User: How can a nanobody grip a site that mixes greasy side chains, acidic ones and exposed backbone? My target is a bacterial HTH arsR-type domain-containing protein.

Target: MSPRKCVNLESSESTPVPDRSQDDAELARLAWAIAHPARVRILRLLLAQEACVCGDLVSQLDLAQSTVSQHLKILKESGLVVGEIDGVKTCYGVNPAALRRLRVLIAEF

Starting nanobody: EVQLVESGGGLVQPGGSLRLSCAASGFYFFIFPMSWVRQAPGKGLEWVATISARGLSTYYVDSVKGRFTISRDNAKKSLYLQMNSLRAEDTAVYYCARGRSDGKNPRSPEGISHRGQGTLVTVSS

A model of the two together, with the target as the first chain:
């Protein structure tokens, strides 16, 4: 019995690839934002508090403050984390809609 | 701008029920714990109930335990208070309140960063 022949993607008999360019870009942005252990840990710390988290996250991580700020910026730009001004401080939380969206996009593979 | 708009108040007989609603806008509702507070005529502000940001924890003043239920719908940016077995002493203006992020106790006025204009609940025969 011969091995199965590979599908020729250039032939008219192949299944067309759906245009998912917007979803692929969205998945890439969200996945890239979590692709660092420190950013995963920040998400876990924010979720554990059941409240908007203010103050110095550096004490929860073995990282310089400037590095923590860079990680928060990345998470905010992705939409996974939001910030609110509360008085003179900014507090942070996880956007659950963005986290659900990432789960959905992954599940479609 | 933070806005909190309460509704659902009214006149009800003792033993009756009401459901209060609060529509939130101008902030990320889902990251803040929320409270109901009330002010009876001629009295100070009294804390009634608090719900955590994701709704996993709820807390009540002793006088309403078993009768009132706080809930939230983060997708609709809404906070609720179901009030059952109402008593005359529950008569008050009820306010939706956002807690402060600096750890101040929401049971005190210093622990509330914003509140709405209130909705009047009158429990009378």
């Amino acid at each position: 019995m011969s091995p199965r022949k590979c599908v020729n993607l250039e032939s008219s008999e192949s299944t067309p690839v759906p245009d998912r360019s917007q979803d692929d870009a969205e998945l890439a942005r969200l996945a890239w934002a979590i692709a660092h252990p420190a950013r995963v840990r920040i998400l876990r710390l924010l979720l554990a508090q059941e409240a908007c988290v203010c103050g110095d996250l550096v004490s929860q991580l073995d990282l310089a403050q400037s590095t923590v700020s860079q990680h928060l910026k990345i998470l905010k730009e992705s939409g996974l984390v939001v910030g609110e001004i509360d008085g003179v401080k900014t507090c942070y939380g996880v956007n659950p809609a963005a986290l659900r969206r990432l789960r959905v996009l992954i599940a479609e593979f | 701008e933070v806005q909190l708009v309460e509704s659902g108040g009214g006149l009800v007989q003792p033993g009756g029920s009401l459901r209060l609603s609060c529509a939130a806008s101008g902030f990320y509702f889902f990251i803040f714990p929320m409270s109901w507070v009330r002010q009876a005529p001629g009295k100070g502000l009294e804390w009634v109930a608090t719900i955590s940001a994701r709704g996993l924890s709820t807390y009540y003043v002793d006088s309403v335990k078993g009768r009132f239920t706080i809930s939230r719908d983060n997708a609709k940016k809404s906070l609720y208070l179901q009030m059952n077995s109402l008593r005359a002493e529950d008569t008050a203006v009820y306010y939706c309140a956002r807690g402060r992020s600096d750890g101040k106790n929401p049971r005190s006025p210093e622990g509330i960063s914003h509140r709405g204009q209130g909705t009047l609940v009158t429990v009378s025969s």

Advisor: It has to cover nonpolar surface while giving partners to the polar groups it buries. Every structure and binding outcome here is computed, not measured. Numbering runs sequentially along each chain, without an antibody scheme, and each variant edits the incumbent, the best binder so far.

User: Binder Ser57 has no steady contact, while Ser101 in CDR3 hydrogen-bonds to target Asp86. Does S57T/S101A impair binding?

Advisor: Yes, predicted binding is impaired. No reliable pose emerges, and the two edits' effects cannot be separated.

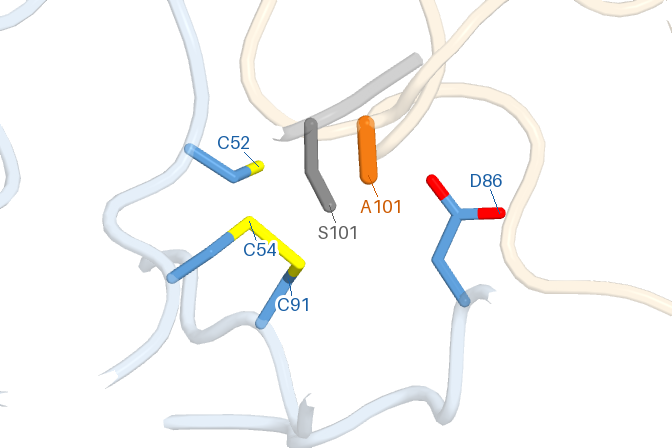
S101A near target Cys54, Asp86 and Cys91, with the old side chain gray, the new one orange and target residues blue. The close-ups each come from a single predicted structure, whose polar contacts are dashed; a bond that most other predictions lack is treated as absent in the text.

User: Binder Phe30 in CDR1 lies against target Val82, Val94, Asn95 and Pro96. Arg54 in CDR2 bonds to target Leu47's backbone and pairs with Glu50. Can F30I/R54K out-bind the incumbent?

Advisor: No, it is predicted to fall far short, with no dependable pose. Losing the ring, the branched guanidinium group or both could be responsible.

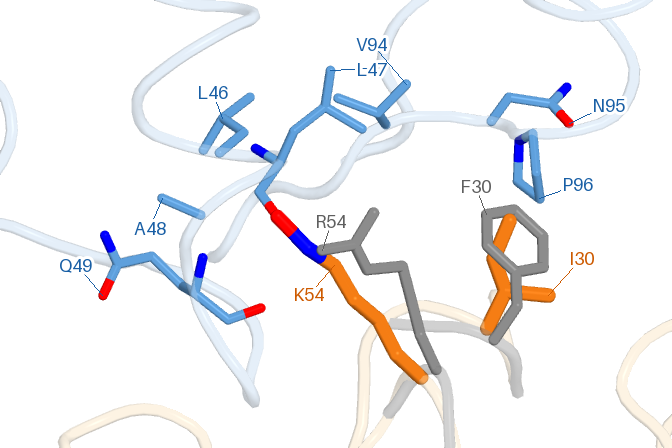
F30I/R54K near target Leu47, Val94, Asn95 and Pro96.

User: F30L/S101L replaces that same ring and the serine facing target Asp86. Is it harmful or helpful to the complex?

Advisor: Very harmful, by prediction, and the binder's placement becomes uncertain. Leucine may cover Phe30's patch poorly or crowd the space at 101.

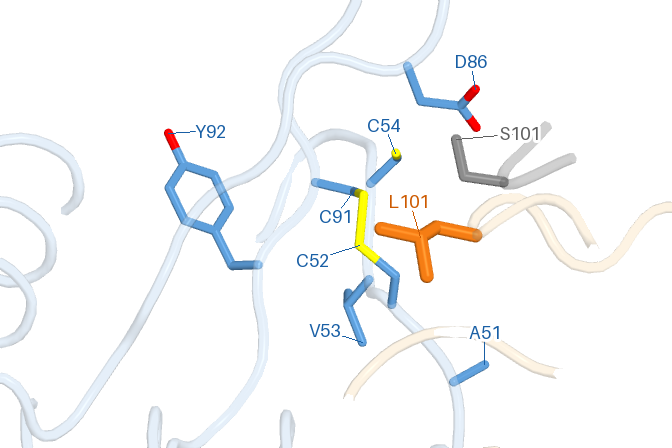
S101L, laid onto the earlier design's pose, near target Cys52, Cys54, Asp86 and Cys91.

User: Binder Ile31 pairs backbones with target Cys52 and touches Val82 and Gly93. Binder Ser52 hydrogen-bonds to target Glu50. Does I31Y/S52R impair binding?

Advisor: Yes, modelled binding is severely impaired, with no trustworthy pose. Both edits add bulk, so crowding is plausible.

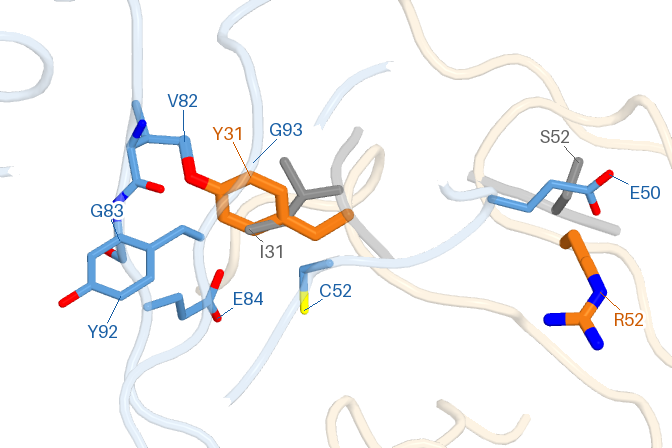
I31Y/S52R near target Glu50, Cys52, Val82 and Gly93.

User: Binder Tyr28 rests on target Val82 and Glu84, and binder Leu56 on Glu50. Can Y28F/L56R out-bind the incumbent?

Advisor: No, it is a predicted tie, so the start stays. Phe28 keeps the same contacts, suggesting the hydroxyl is dispensable. Arg56 adds a salt bridge and a backbone hydrogen bond to target Glu50, without net benefit for the pair.

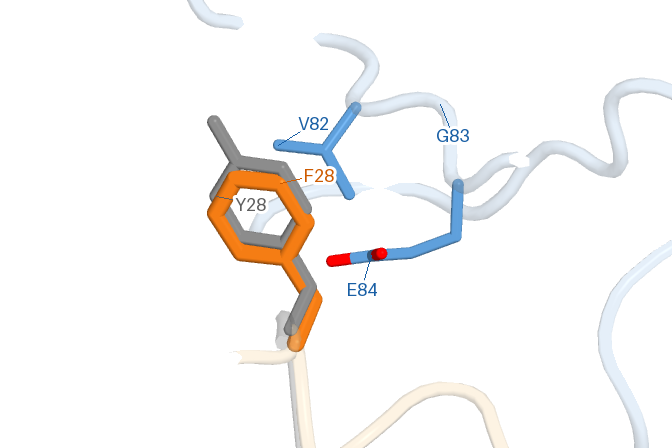
Y28F beside target Val82, Gly83 and Glu84.

User: R54M alone removes the arginine that engages target Leu47 and Glu50. Harmful or helpful?

Advisor: Strongly harmful in the prediction, leaving no credible pose. Methionine is long but uncharged and cannot donate side-chain hydrogen bonds, so polar contact probably matters here.

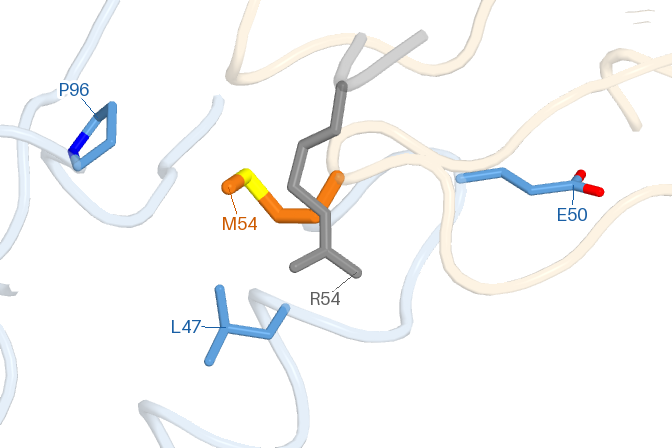
R54M near target Leu47, Glu50 and Pro96.

User: In CDR1, Phe32 touches target Glu84 and Cys91, and Pro33 touches target Ala51. Does F32W/P33M impair binding?

Advisor: No, it improves predicted binding and becomes the incumbent. Trp32 additionally reaches target Cys52 and Asp86, and Met33 meets Glu50. Binder Ser57 and Tyr59 gain hydrogen bonds to that glutamate, while Ser52 and Arg54 lose theirs. The larger ring may fill the site better, though neither edit is isolated.

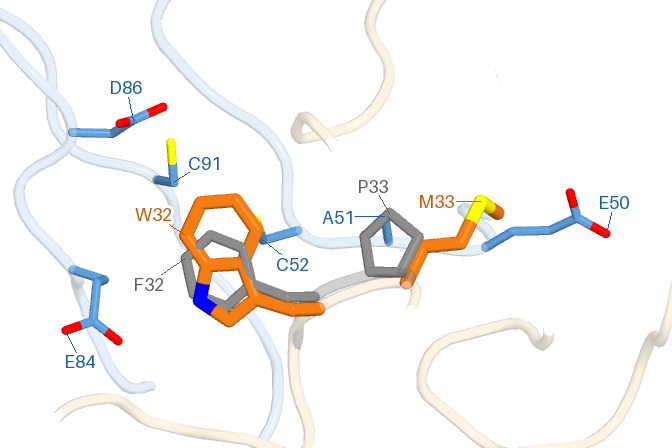
F32W/P33M among target Glu50, Cys52, Glu84, Asp86 and Cys91.

User: Asp102 in CDR3 only grazes target Cys52. Can D102E out-bind the incumbent?

Advisor: No, it ties in the model and is dropped. Glu102 finds no steady partner, so the extra length apparently offers nothing.

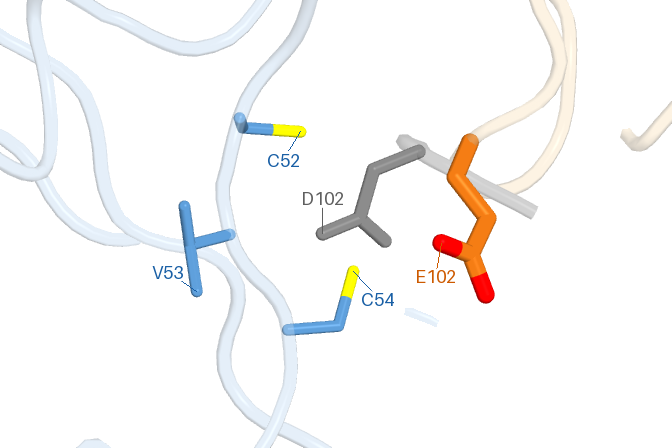
D102E near target Cys52, Val53 and Cys54.

User: Binder Arg54 now touches target Leu47 and bonds to its backbone. Is R54Y harmful or helpful?

Advisor: Neither; it is predicted to be roughly neutral, and arginine stays. Tyr54 contacts target Leu47, Val94 and Pro96 and hydrogen-bonds to Val94's backbone. Reaching the backbone with a polar tip may be what tyrosine and arginine share and methionine lacks.

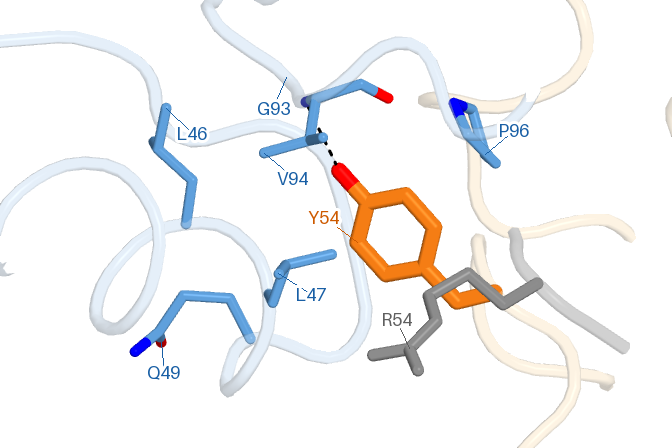
R54Y near target Leu47, Val94 and Pro96.

User: Does Y28E, replacing the ring over target Val82 and Glu84, impair binding?

Advisor: Yes, computed binding drops sharply. Glu28 keeps the same partners, so contacts alone don't explain it. Repulsion from target Glu84 and poorer cover for Val82 are plausible causes.

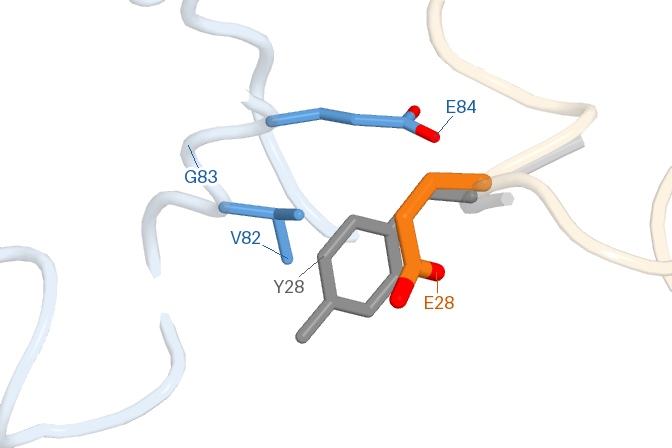
Y28E beside target Val82, Gly83 and Glu84.

User: Binder Ser101 now only brushes target Cys52, Cys54 and Cys91. Can S101A alone out-bind the incumbent?

Advisor: Yes, it is predicted to, and it is carried forward. Ala101 settles against target Cys54 and Cys91, and binder Asp102 gains a bond to Cys54's backbone. A methyl probably suits these sulfur-bearing neighbors better than a hydroxyl. The earlier loss with S57T may reflect that edit or Ser101's different surroundings then.

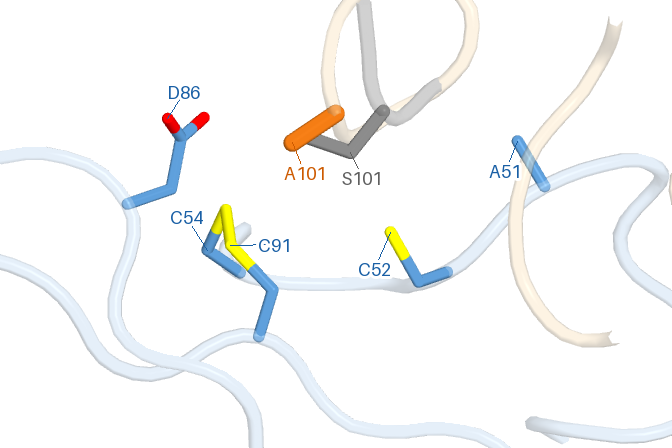
S101A near target Cys52, Cys54 and Cys91.

User: Binder Phe30 covers the target's Val82 and Val94 patch, and binder Arg98 starts out salt-bridged to target Asp86. Is F30L/R98K harmful or helpful?

Advisor: Very harmful, as modelled, with no convincing pose. Every variant replacing Phe30 fares badly, which points toward the ring, but each carries a second edit.

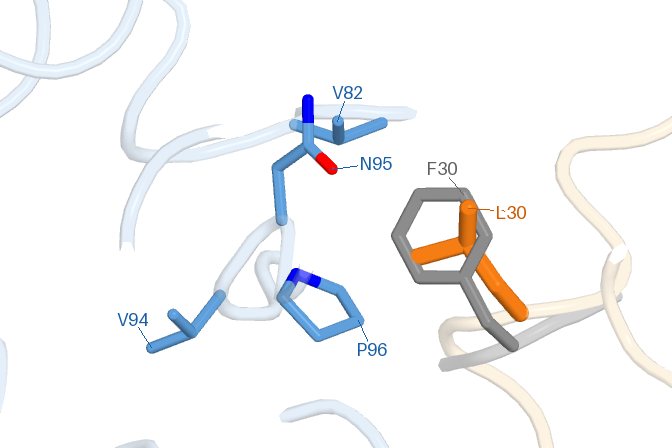
F30L near target Val82, Val94, Asn95 and Pro96.

User: Tyr59 in CDR2 touches and hydrogen-bonds to target Glu50. Does Y59F impair binding?

Advisor: Yes, binding is expected to weaken. Phe59 makes no lasting contact, suggesting that the hydroxyl holds this ring to the glutamate.

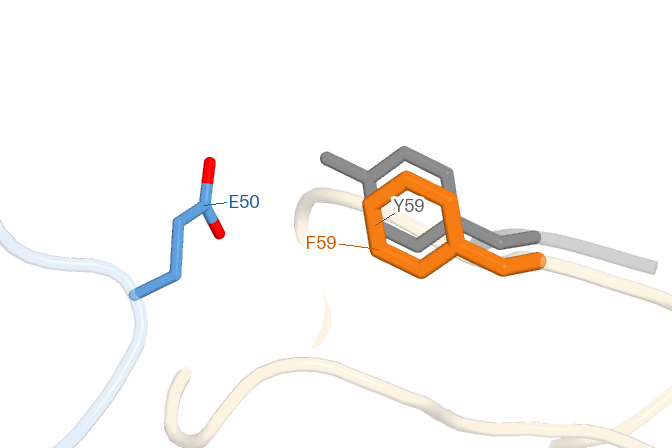
Y59F near target Glu50.

User: Binder Trp32 lies against target Cys52 and Asp86 and hydrogen-bonds to Glu84. Can W32Y out-bind the incumbent?

Advisor: No, predicted binding falls far short. Tyr32 keeps target Cys52 and Glu84 but loses Asp86, and binder Asp102 loses its bonds to Cys52 and Cys54. The broader indole may both cover the target and support CDR3.

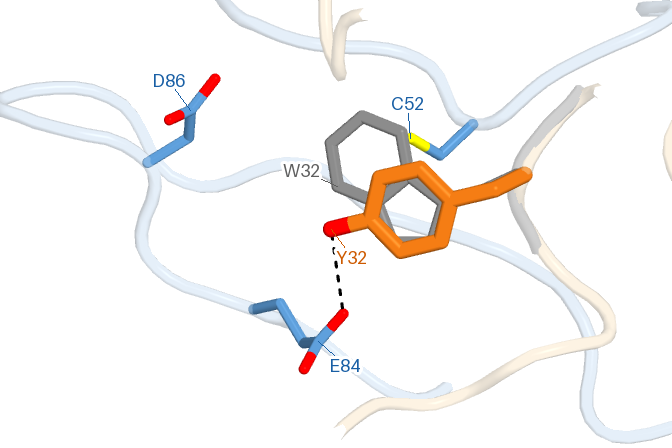
W32Y near target Cys52, Glu84 and Asp86.

User: In CDR2, Ser52 leans on target Glu50, while Thr58 has no steady partner. Is S52G/T58I harmful or helpful?

Advisor: Helpful, by prediction, making it the incumbent. Gly52 scarcely meets target Glu50, and Ile58 has no stable contact. However, the backbones of binder Arg54 and Gly55 gain hydrogen bonds to Glu50, as the Ser57 and Tyr59 side chains lose theirs. Glycine may let the loop wrap the glutamate more closely, though T58I could contribute.

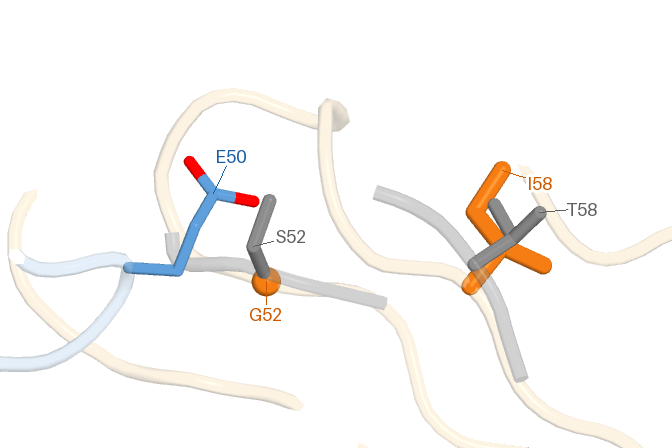
S52G/T58I near target Glu50.

User: Binder Ile31 sits against target Cys52, Val82 and Gly93, and binder Arg100 skims target Ala51. Does I31M/R100Y impair binding?

Advisor: Yes, modelled binding is impaired. Met31 keeps the backbone pairing and adds target Glu84, Cys91 and Tyr92 but loses Val82, while Tyr100 just grazes Asp86. Branched isoleucine may fit better, but either edit could be at fault.

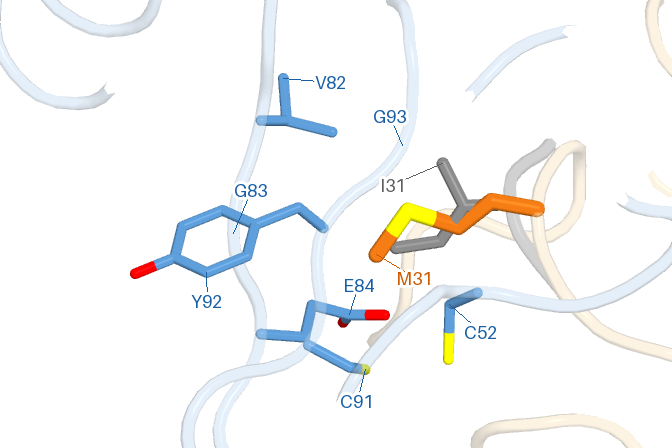
I31M among target Cys52, Val82, Glu84, Cys91 and Gly93.

User: Binder Leu56 touches target Glu50 and bonds to it through the backbone. Can L56K out-bind the incumbent?

Advisor: No, the prediction is a tie, and leucine stays. Lys56 makes the same contacts. As with arginine here, side-chain identity seems to matter little.

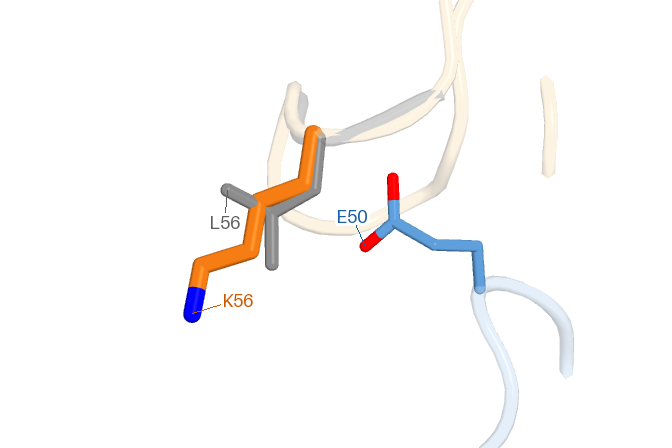
L56K near target Glu50.

User: Which design is best overall, and what does this target want?

Advisor: The best carries F32W/P33M/S52G/T58I/S101A. It is predicted to bind far better than the start, with moderate confidence in its interface.

Its sequence: EVQLVESGGGLVQPGGSLRLSCAASGFYFFIWMMSWVRQAPGKGLEWVATIGARGLSIYYVDSVKGRFTISRDNAKKSLYLQMNSLRAEDTAVYYCARGRADGKNPRSPEGISHRGQGTLVTVSS

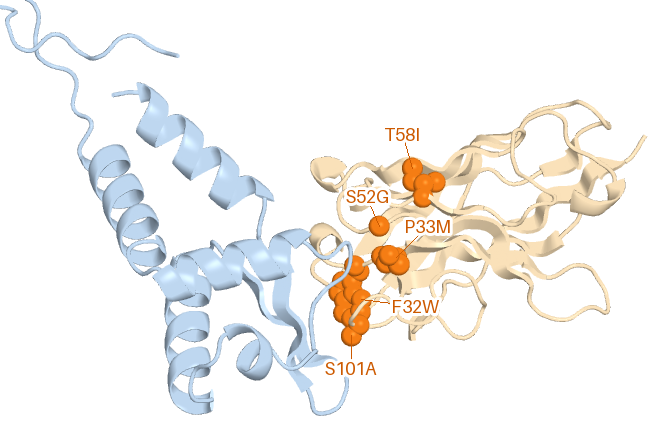
The final complex, with the target pale blue, the binder pale orange and side chains that differ from the start as orange spheres.

The predictions favor a largely hydrophobic CDR1 over the target's strands: an aromatic ring at 28, tryptophan at 32, and probably phenylalanine at 30 and isoleucine at 31. In CDR2, they favor backbone hydrogen bonds around target Glu50, apparently helped by a small residue at 52, and arginine or tyrosine at 54 to reach the target's backbone. In CDR3, they favor alanine at 101 against target Cys54, with binder Asp102 bonding to the nearby target backbone.

They disfavor glutamate at 28, tyrosine at 32, methionine at 54, and removing Tyr59's hydroxyl while it holds target Glu50. Paired edits also caution against bulk at 31, 52 and 101. Positive charge at 56 brings no predicted gain, despite the neighboring acid.